A tryptophan on a loop is the most distinctive residue of this site on a CHY-type domain-containing protein from Actinomycetes. The site also offers leucines, histidines, a proline and a pair of loop arginines.

Target sequence: MNDKQGATAAESVGSTVDVIVGAIDGEGRCAHWHAAVDVVANRCATCNKWFACSLCHAEIADHPFGPMPLDVPAAMCGACGHTMNYHEYSAATSRLARPACPACGHGFNPGCGLHAGIYFEL

The starting design is an 85-residue minibinder that meets the target with its third and fourth helices.

Starting sequence: GNEILRILEKMRKVGGEKLYKRLMKEYNKYMRKRRSGSYNYYHDAGKFPLNLVEIAEEMAKSEEELEKLYDYLDEIILTLKRENQ

Computed backbone of the complex, before any changes:
């Protein structure tokens, strides 16, 4: 993990995305999830920071991951910076084995839909 | 209920024995963790479908075969969602 909220300029390199805490590259992959498709970041409702995954959050936060209301944009494609609320995210992950960003077409991890309860108030 | 095993047997008929053996290796790893004290739903249930999709994409012999394998992978992912609710 490179930093916390208000991180160095290095966290904004090469995209319009906000800093993604725990990311090891410019597209949001992390030490826990770093396959080519591991580009989905989620925003914690408690601290309002973007995290590459819930384990990245657990490593540095003093609180549980705060799930977001369903109408709030709280998932991001790290490949292009497109943000999604739950309904858009759920539609993108309804492609089961081949989920992808609706804006740029970059593939997502097929397990993403299994984790929705961590990140959204379902 | 071994719905995932039933689906993997169907994938064997589509992609052959070598594919099946690799998918089963991943299934056995997943089930071993599922039965142990080391199971973590976030990590283990998320990694398993990714690993299966990667194997199918690596080993499929044609786009037609890969499309059939994706259909079965969709069934596996739906089964995992149901089992983890």
């Amino acid at each position: 993990m490179n930093d916390k909220q208000g991180a160095t300029a290095a966290e904004s390199v090469g995209s319009t995305v906000d800093v993604i805490v725990g990311a090891i590259d410019g597209e949001g992959r992390c030490a826990h999830w770093h396959a080519a498709v591991d580009v989905v970041a989620n925003r914690c409702a408690t601290c309002n920071k973007w995290f590459a995954c819930s384990l990245c959050h657990a490593e540095i936060a003093d609180h549980p991951f705060g799930p977001m209301p369903l109408d709030v944009p709280a998932a991001m494609c790290g490949a292009c910076g497109h943000t999604m609320n739950y309904h858009e995210y759920s539609a993108a992950t309804s492609r089961l084995a081949r989920p992808a960003c609706p804006a740029c077409g970059h593939g997502f991890n097929p397990g993403c839909g299994l984790h929705a309860g961590i990140y959204f108030e379902l | 209920g071994n719905e995932i095993l039933r689906i993997l047997e169907k994938m064997r008929k589509v992609g052959g024995e070598k594919l099946y053996k690799r998918l089963m290796k991943e299934y056995n790893k997943y089930m071993r963790k599922r039965r142990s004290g080391s199971y973590n739903y976030y990590h283990d249930a998320g990694k398993f479908p990714l690993n299966l999709v990667e194997i199918a994409e690596e080993m499929a012999k044609s786009e037609e075969e890969l499309e059939k394998l994706y259909d079965y992978l969709d069934e596996i992912i739906l089964t995992l969602k149901r089992e983890n609710q």

All structures and shifts in binding described here are computational predictions, not experimental observations. Each mutant makes one change to the parent sequence, meaning the best binder so far, and is compared with it. A change is carried forward only where stated.

## Position 54

What does Glu54Arg, a charge reversal in the binder's third helix, do?

Computed binding stays about the same. Both glutamate and arginine only graze target Ala35, so the position probably lies too far toward the edge for its charge to matter.

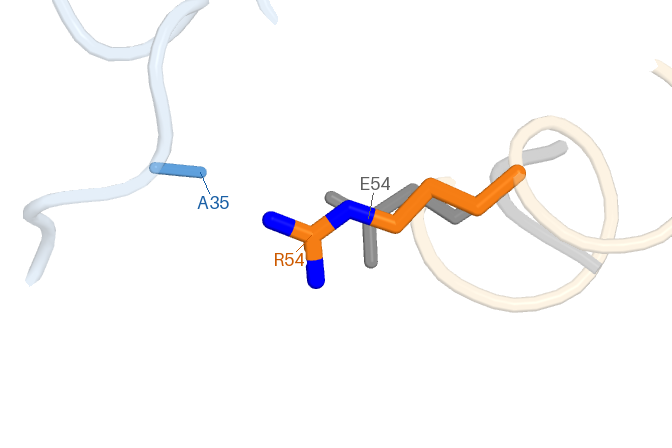
Glu54Arg near target Ala35, with the old side chain in gray, the new one in orange and the target in blue. In every panel, a dashed line is a polar contact in that particular model; only those that persist from model to model count as bonds in the text.

## Position 42

How does the binder fare with Tyr42Gln, also in the third helix?

It is predicted to bind about as well. Tyrosine hydrogen-bonds to target Trp33 and Tyr119 and lies against Trp33, Leu55, His115 and Ile118. Glutamine keeps only the Ile118 contact and a backbone hydrogen bond to His115. The contacts do not explain why so much can go at so little cost.

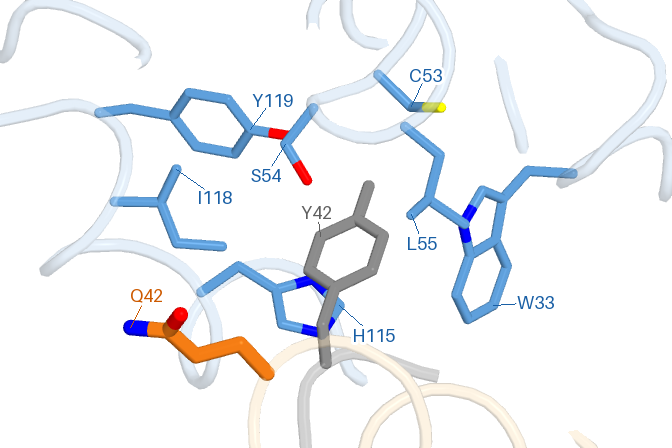
Tyr42Gln among target Trp33, Leu55, His115, Ile118 and Tyr119.

## Position 50

What happens when Leu50Asp puts an acid in the third helix?

Computed binding goes down sharply. Leucine rests against target Asn109 and Pro110, whereas the mutant cannot be placed on the target with confidence. A short, charged side chain is probably a poor partner for the nonpolar proline ring.

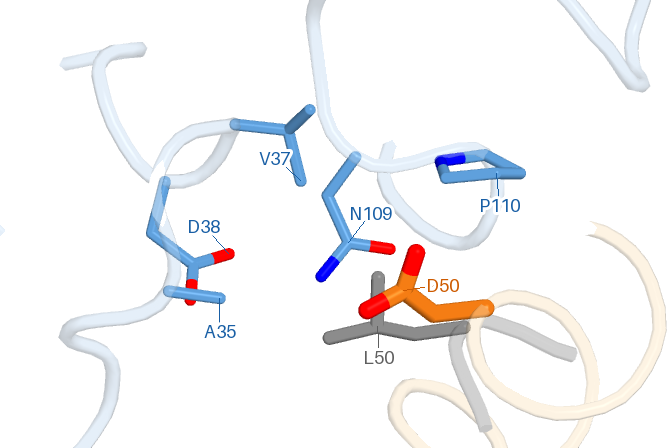
Leu50Asp with target Val37, Asp38, Asn109 and Pro110.

## Lysine at 42

Does Tyr42Lys alter the binder's prospects?

Predicted binding hardly moves. In place of tyrosine's hydrogen bonds and ring packing, lysine just brushes target Trp33, Ser54, His115 and Ile118. New contacts elsewhere may compensate: binder Ala45 meets target Leu114, and binder Leu50 meets target Val37.

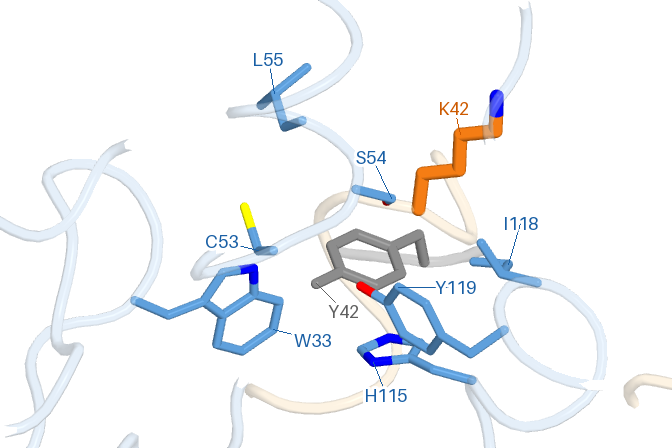
Tyr42Lys beside target Trp33, Ser54, His115 and Ile118.

## Position 77

What follows from Ile77Gly in the fourth helix?

This mutant is expected to be a weaker binder. Isoleucine sits against target Leu96 and Ala97, while glycine makes no lasting contact. Binder Val53 also loses target Ala97, and binder Asp74 shifts its packing from target Leu96 to Arg95. Removing the side chain seems to loosen the fit along this loop, and glycine may also destabilize the helix.

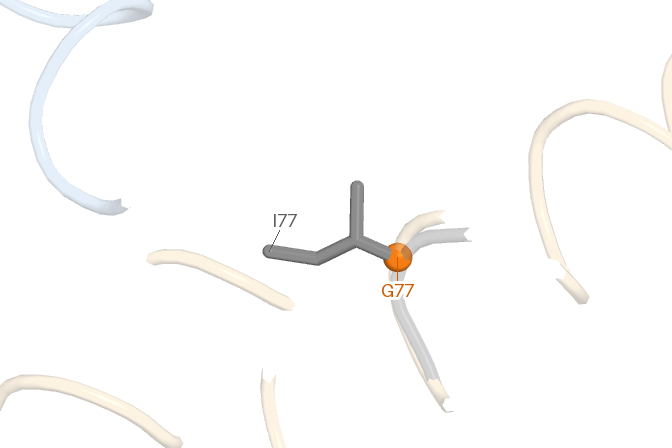
Ile77Gly, with the old binder laid onto the new pose and no target residue near enough to draw.

## Valine at 50

Leu50Val exchanges one hydrophobic binder residue for another, but with what effect?

The change is predicted to diminish binding greatly. Valine still touches target Asn109 but loses Pro110. Together with the aspartate result, this suggests that the position needs leucine's reach and that being nonpolar is not enough.

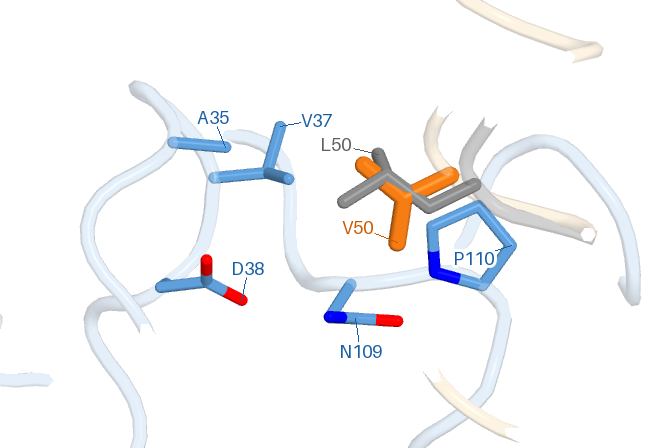
Leu50Val with target Val37, Asn109 and Pro110.

## Position 41

Where does Tyr41Glu, in the third helix, leave the binder?

Its computed binding is essentially unchanged. Tyrosine leans on target Leu114 and hydrogen-bonds to its backbone, while glutamate finds no steady partner. Binder Tyr42 picks up target Ser54, so the lost contacts are presumably minor or offset.

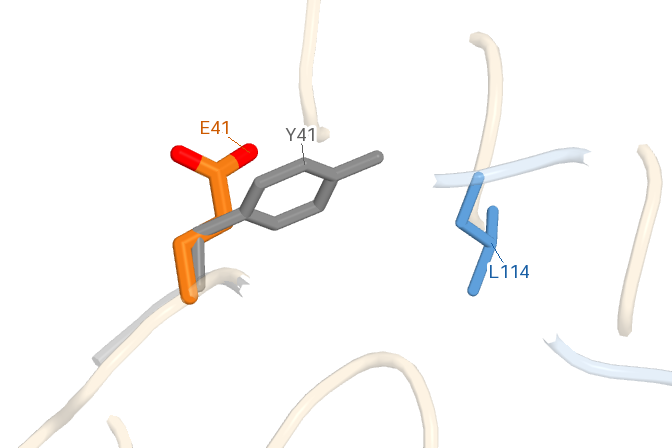
Tyr41Glu next to target Leu114.

## Position 74

How does the fourth helix take Asp74Trp?

The mutant is predicted to bind far worse. Aspartate fits against target Leu96 and hydrogen-bonds to the backbone of Ala97. With tryptophan, no reliable arrangement of the complex emerges. The large ring cannot accept a hydrogen bond as a carboxylate does, and it may crowd the loop.

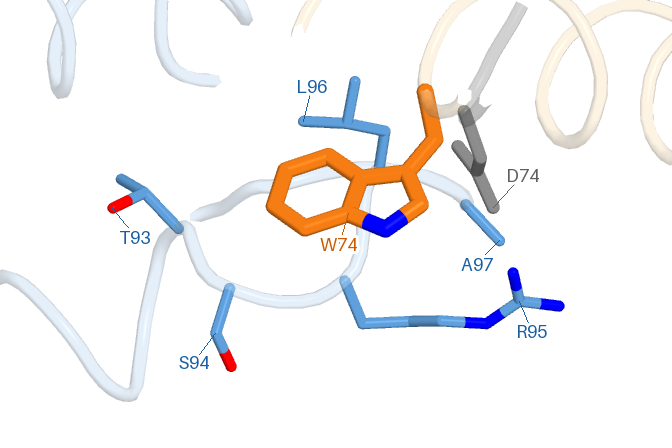
Asp74Trp by target Arg95, Leu96 and Ala97.

## Tryptophan at 77

What comes of enlarging a binder side chain with Ile77Trp?

Computed binding drops steeply. Isoleucine's packing against target Leu96 and Ala97 gives way to an uncertain pose. Since glycine also loses ground, the space here probably suits a medium-sized hydrophobic residue.

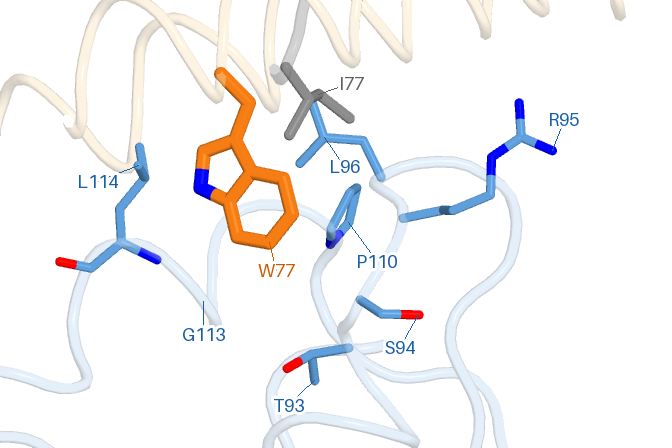
Ile77Trp amid target Leu96, Pro110, Gly113 and Leu114.

## Position 81

What does Lys81Met do in the fourth helix?

It is predicted to boost binding, and this mutant becomes the parent sequence. Lysine touches only target Leu114, while methionine reaches Leu96 and Gly113 as well. A flexible chain with no charge plausibly suits the surface between two leucines.

Other contacts appear too. Binder Tyr42 meets target Ser54, binder Pro49 meets target Leu114, and binder Asp74 adds a hydrogen bond to the backbone of target Leu96.

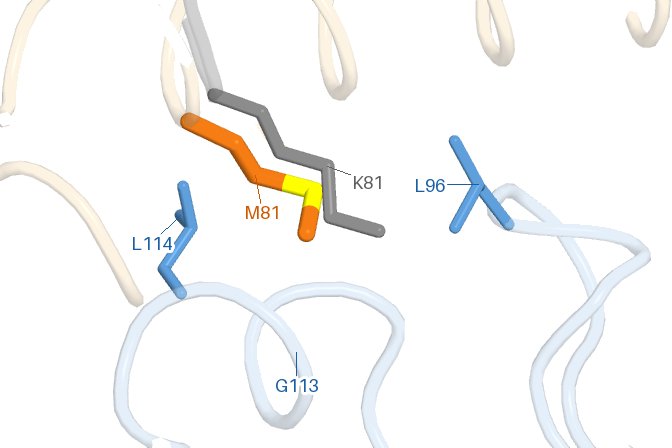
Lys81Met with target Leu96, Gly113 and Leu114.

## Leucine at 41

With Met81 in the binder, what does Tyr41Leu bring?

The mutant is expected to bind much like the parent sequence. Tyrosine's hydrogen bond to the backbone of target Leu114 disappears, and leucine only skims His115. Packing also lapses between binder Asp74 and target Leu96 and between binder Leu80 and target Leu114, apparently at little cost.

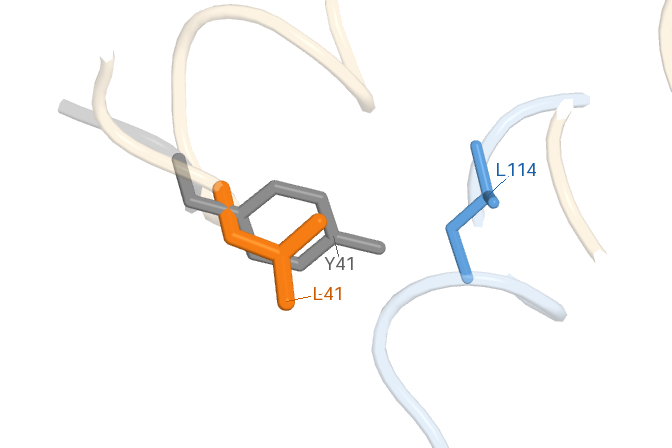
Tyr41Leu near target Leu114.

## Position 53

How does Val53Glu in the third helix turn out?

A much weaker binder is expected. Valine nestles against target Ala97 and Pro110, but the glutamate mutant has no dependable pose. Those two nonpolar side chains probably offer a carboxylate nothing to replace the water it would shed.

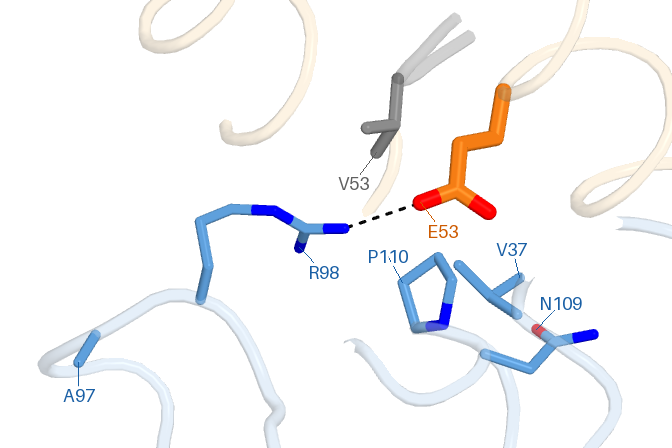
Val53Glu among target Ala97, Arg98, Asn109 and Pro110.

## Lysine at 42, with Met81

What does Tyr42Lys do to the present parent sequence?

Computed binding goes down a long way. Tyrosine hydrogen-bonds to target Trp33, His115 and Tyr119 and packs widely around them, while lysine holds no stable contact. Binder Pro49 also loses target Leu114.

The same change is neutral in the starting design, which differs only at position 81. The contacts do not settle why, but tolerance in one sequence need not transfer to the next.

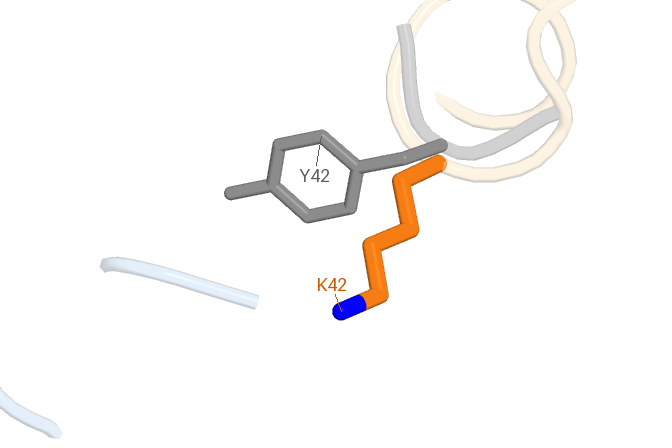
Tyr42Lys, with the old binder overlaid on the new pose and no target residue close enough to show.

## Glutamate at 41, with Met81

And what does Tyr41Glu do to this parent sequence?

Predicted binding remains level. The hydrogen bond to the backbone of target Leu114 goes, and glutamate makes no consistent contact. Binder His43 gains target Trp33 as binder Leu80 loses target Leu114. All three mutants at position 41 suggest that its hydrogen bond is dispensable.

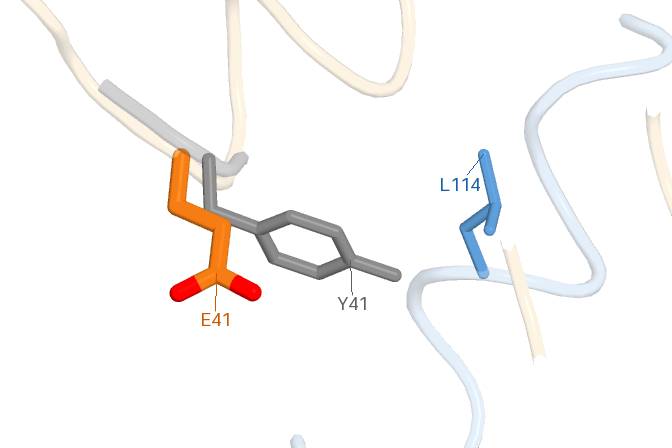
Tyr41Glu alongside target Leu114.

## Position 49

What is the effect of Pro49Ala within the third helix?

The mutant is predicted to bind better and becomes the parent sequence, retaining Met81. Proline lies against target Leu114, whereas alanine meets Pro110, and binder Tyr41 regains its packing on target Leu114. Alanine restores the backbone NH that proline lacks, so a more regular helix may contribute alongside the new contacts.

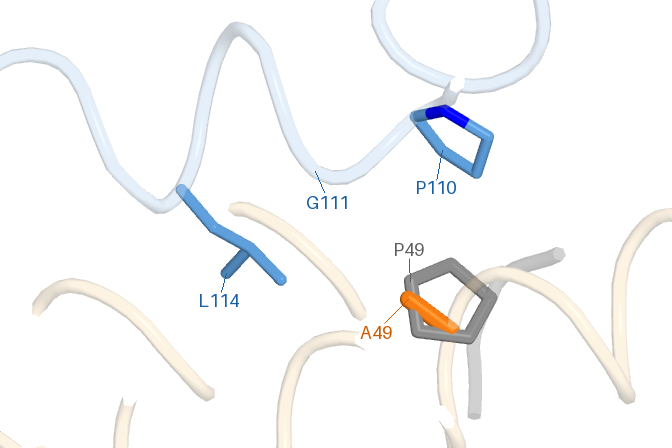
Pro49Ala with target Pro110, Gly111 and Leu114.

## Position 80

Does Leu80Met in the fourth helix make a difference?

Computed binding holds steady. Either side chain rests on target Leu114, although binder Ile77 loses target Ala97 in the mutant. Two hydrophobic residues of similar size seem interchangeable here.

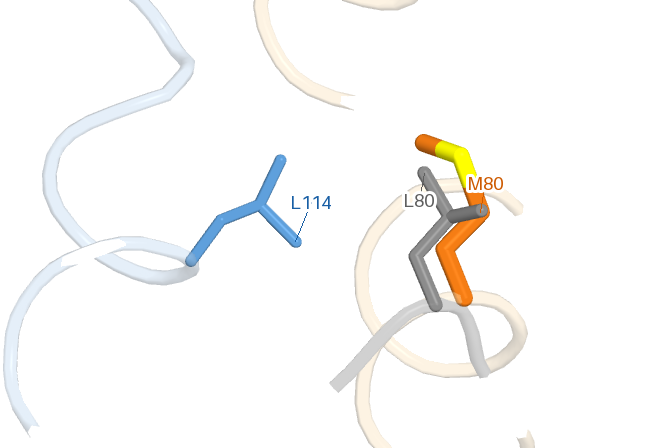
Leu80Met beside target Leu114.

## Asparagine at 74

What if Asp74Asn replaces a binder carboxylate with an amide?

The mutant is predicted to bind worse. In this parent sequence, aspartate packs against target Arg95 and Leu96, forms a salt bridge with Arg95, and hydrogen-bonds to the backbones of Leu96 and Ala97. Asparagine retains only the Leu96 packing and the Ala97 bond. As with tryptophan, losing the carboxylate is a likely cause.

Farther off, binder Tyr41 loses its bond to target Leu114, and binder Tyr42 lets go of target Trp33. A new salt bridge from binder Glu67 to target Arg98 apparently cannot make up the difference.

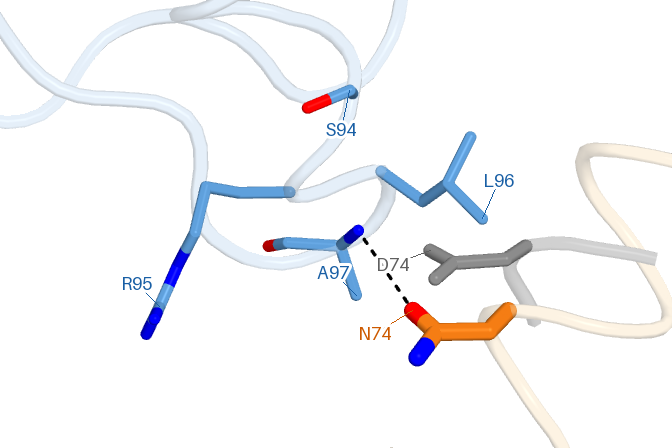
Asp74Asn by target Arg95, Leu96 and Ala97.

## Tyrosine at 53

How does the binder respond to Val53Tyr?

The change is predicted to diminish binding severely. Like valine, tyrosine contacts target Ala97 and Pro110, but the interface rearranges. Binder Tyr42 leaves target Trp33 and touches target Leu114, binder Tyr41 loses its hydrogen bond, and binder His43 and Leu50 move onto target Trp33. Both glutamate and tyrosine are longer and more polar than valine, which suggests a snug, nonpolar space.

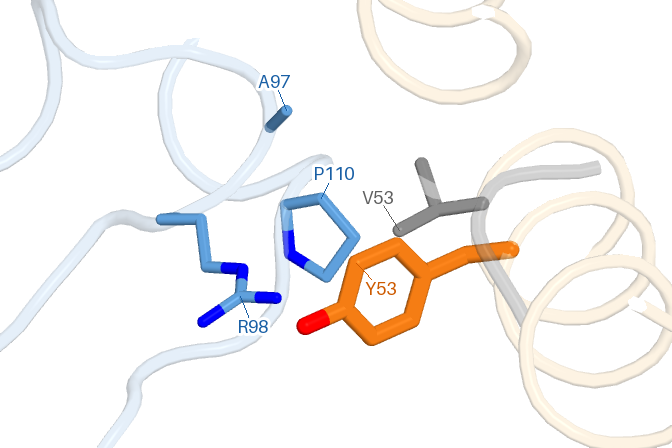
Val53Tyr with target Ala97, Arg98 and Pro110.

## What this target wants

The best design carries Pro49Ala and Lys81Met. It has a confidently modelled interface and is predicted to bind far better than the starting design.

Final sequence: GNEILRILEKMRKVGGEKLYKRLMKEYNKYMRKRRSGSYNYYHDAGKFALNLVEIAEEMAKSEEELEKLYDYLDEIILTLMRENQ

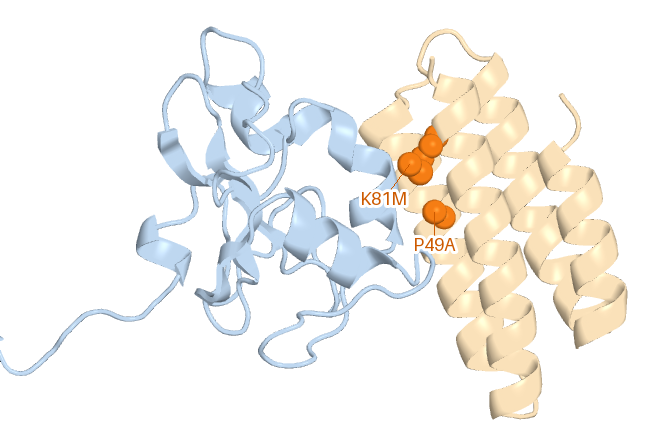
The final complex, with the target in pale blue, the binder in pale orange and the side chains from Pro49Ala and Lys81Met as orange spheres.

The predictions favor a closely fitted hydrophobic center. Binder Leu50 and Val53 cover target Pro110, and binder Ile77 covers target Leu96 and Ala97. Avoid shortening the leucine, putting an acid at 50 or 53, placing a large aromatic at 53 or 77, or stripping 77 to glycine. Next to this center, alanine is preferred to proline at binder position 49, and methionine to lysine at 81, beside target Gly113 and Leu114.

Among polar contacts, the predictions favor aspartate at binder position 74, where it pairs with target Arg95 and bonds to the loop backbone. Even asparagine falls short there. Binder Tyr42, against target Trp33 and His115, is also worth keeping, since lysine is costly once Met81 is present. Binder positions 41, 54 and 80 tolerate the changes tried, though any such freedom needs checking again whenever the parent sequence changes.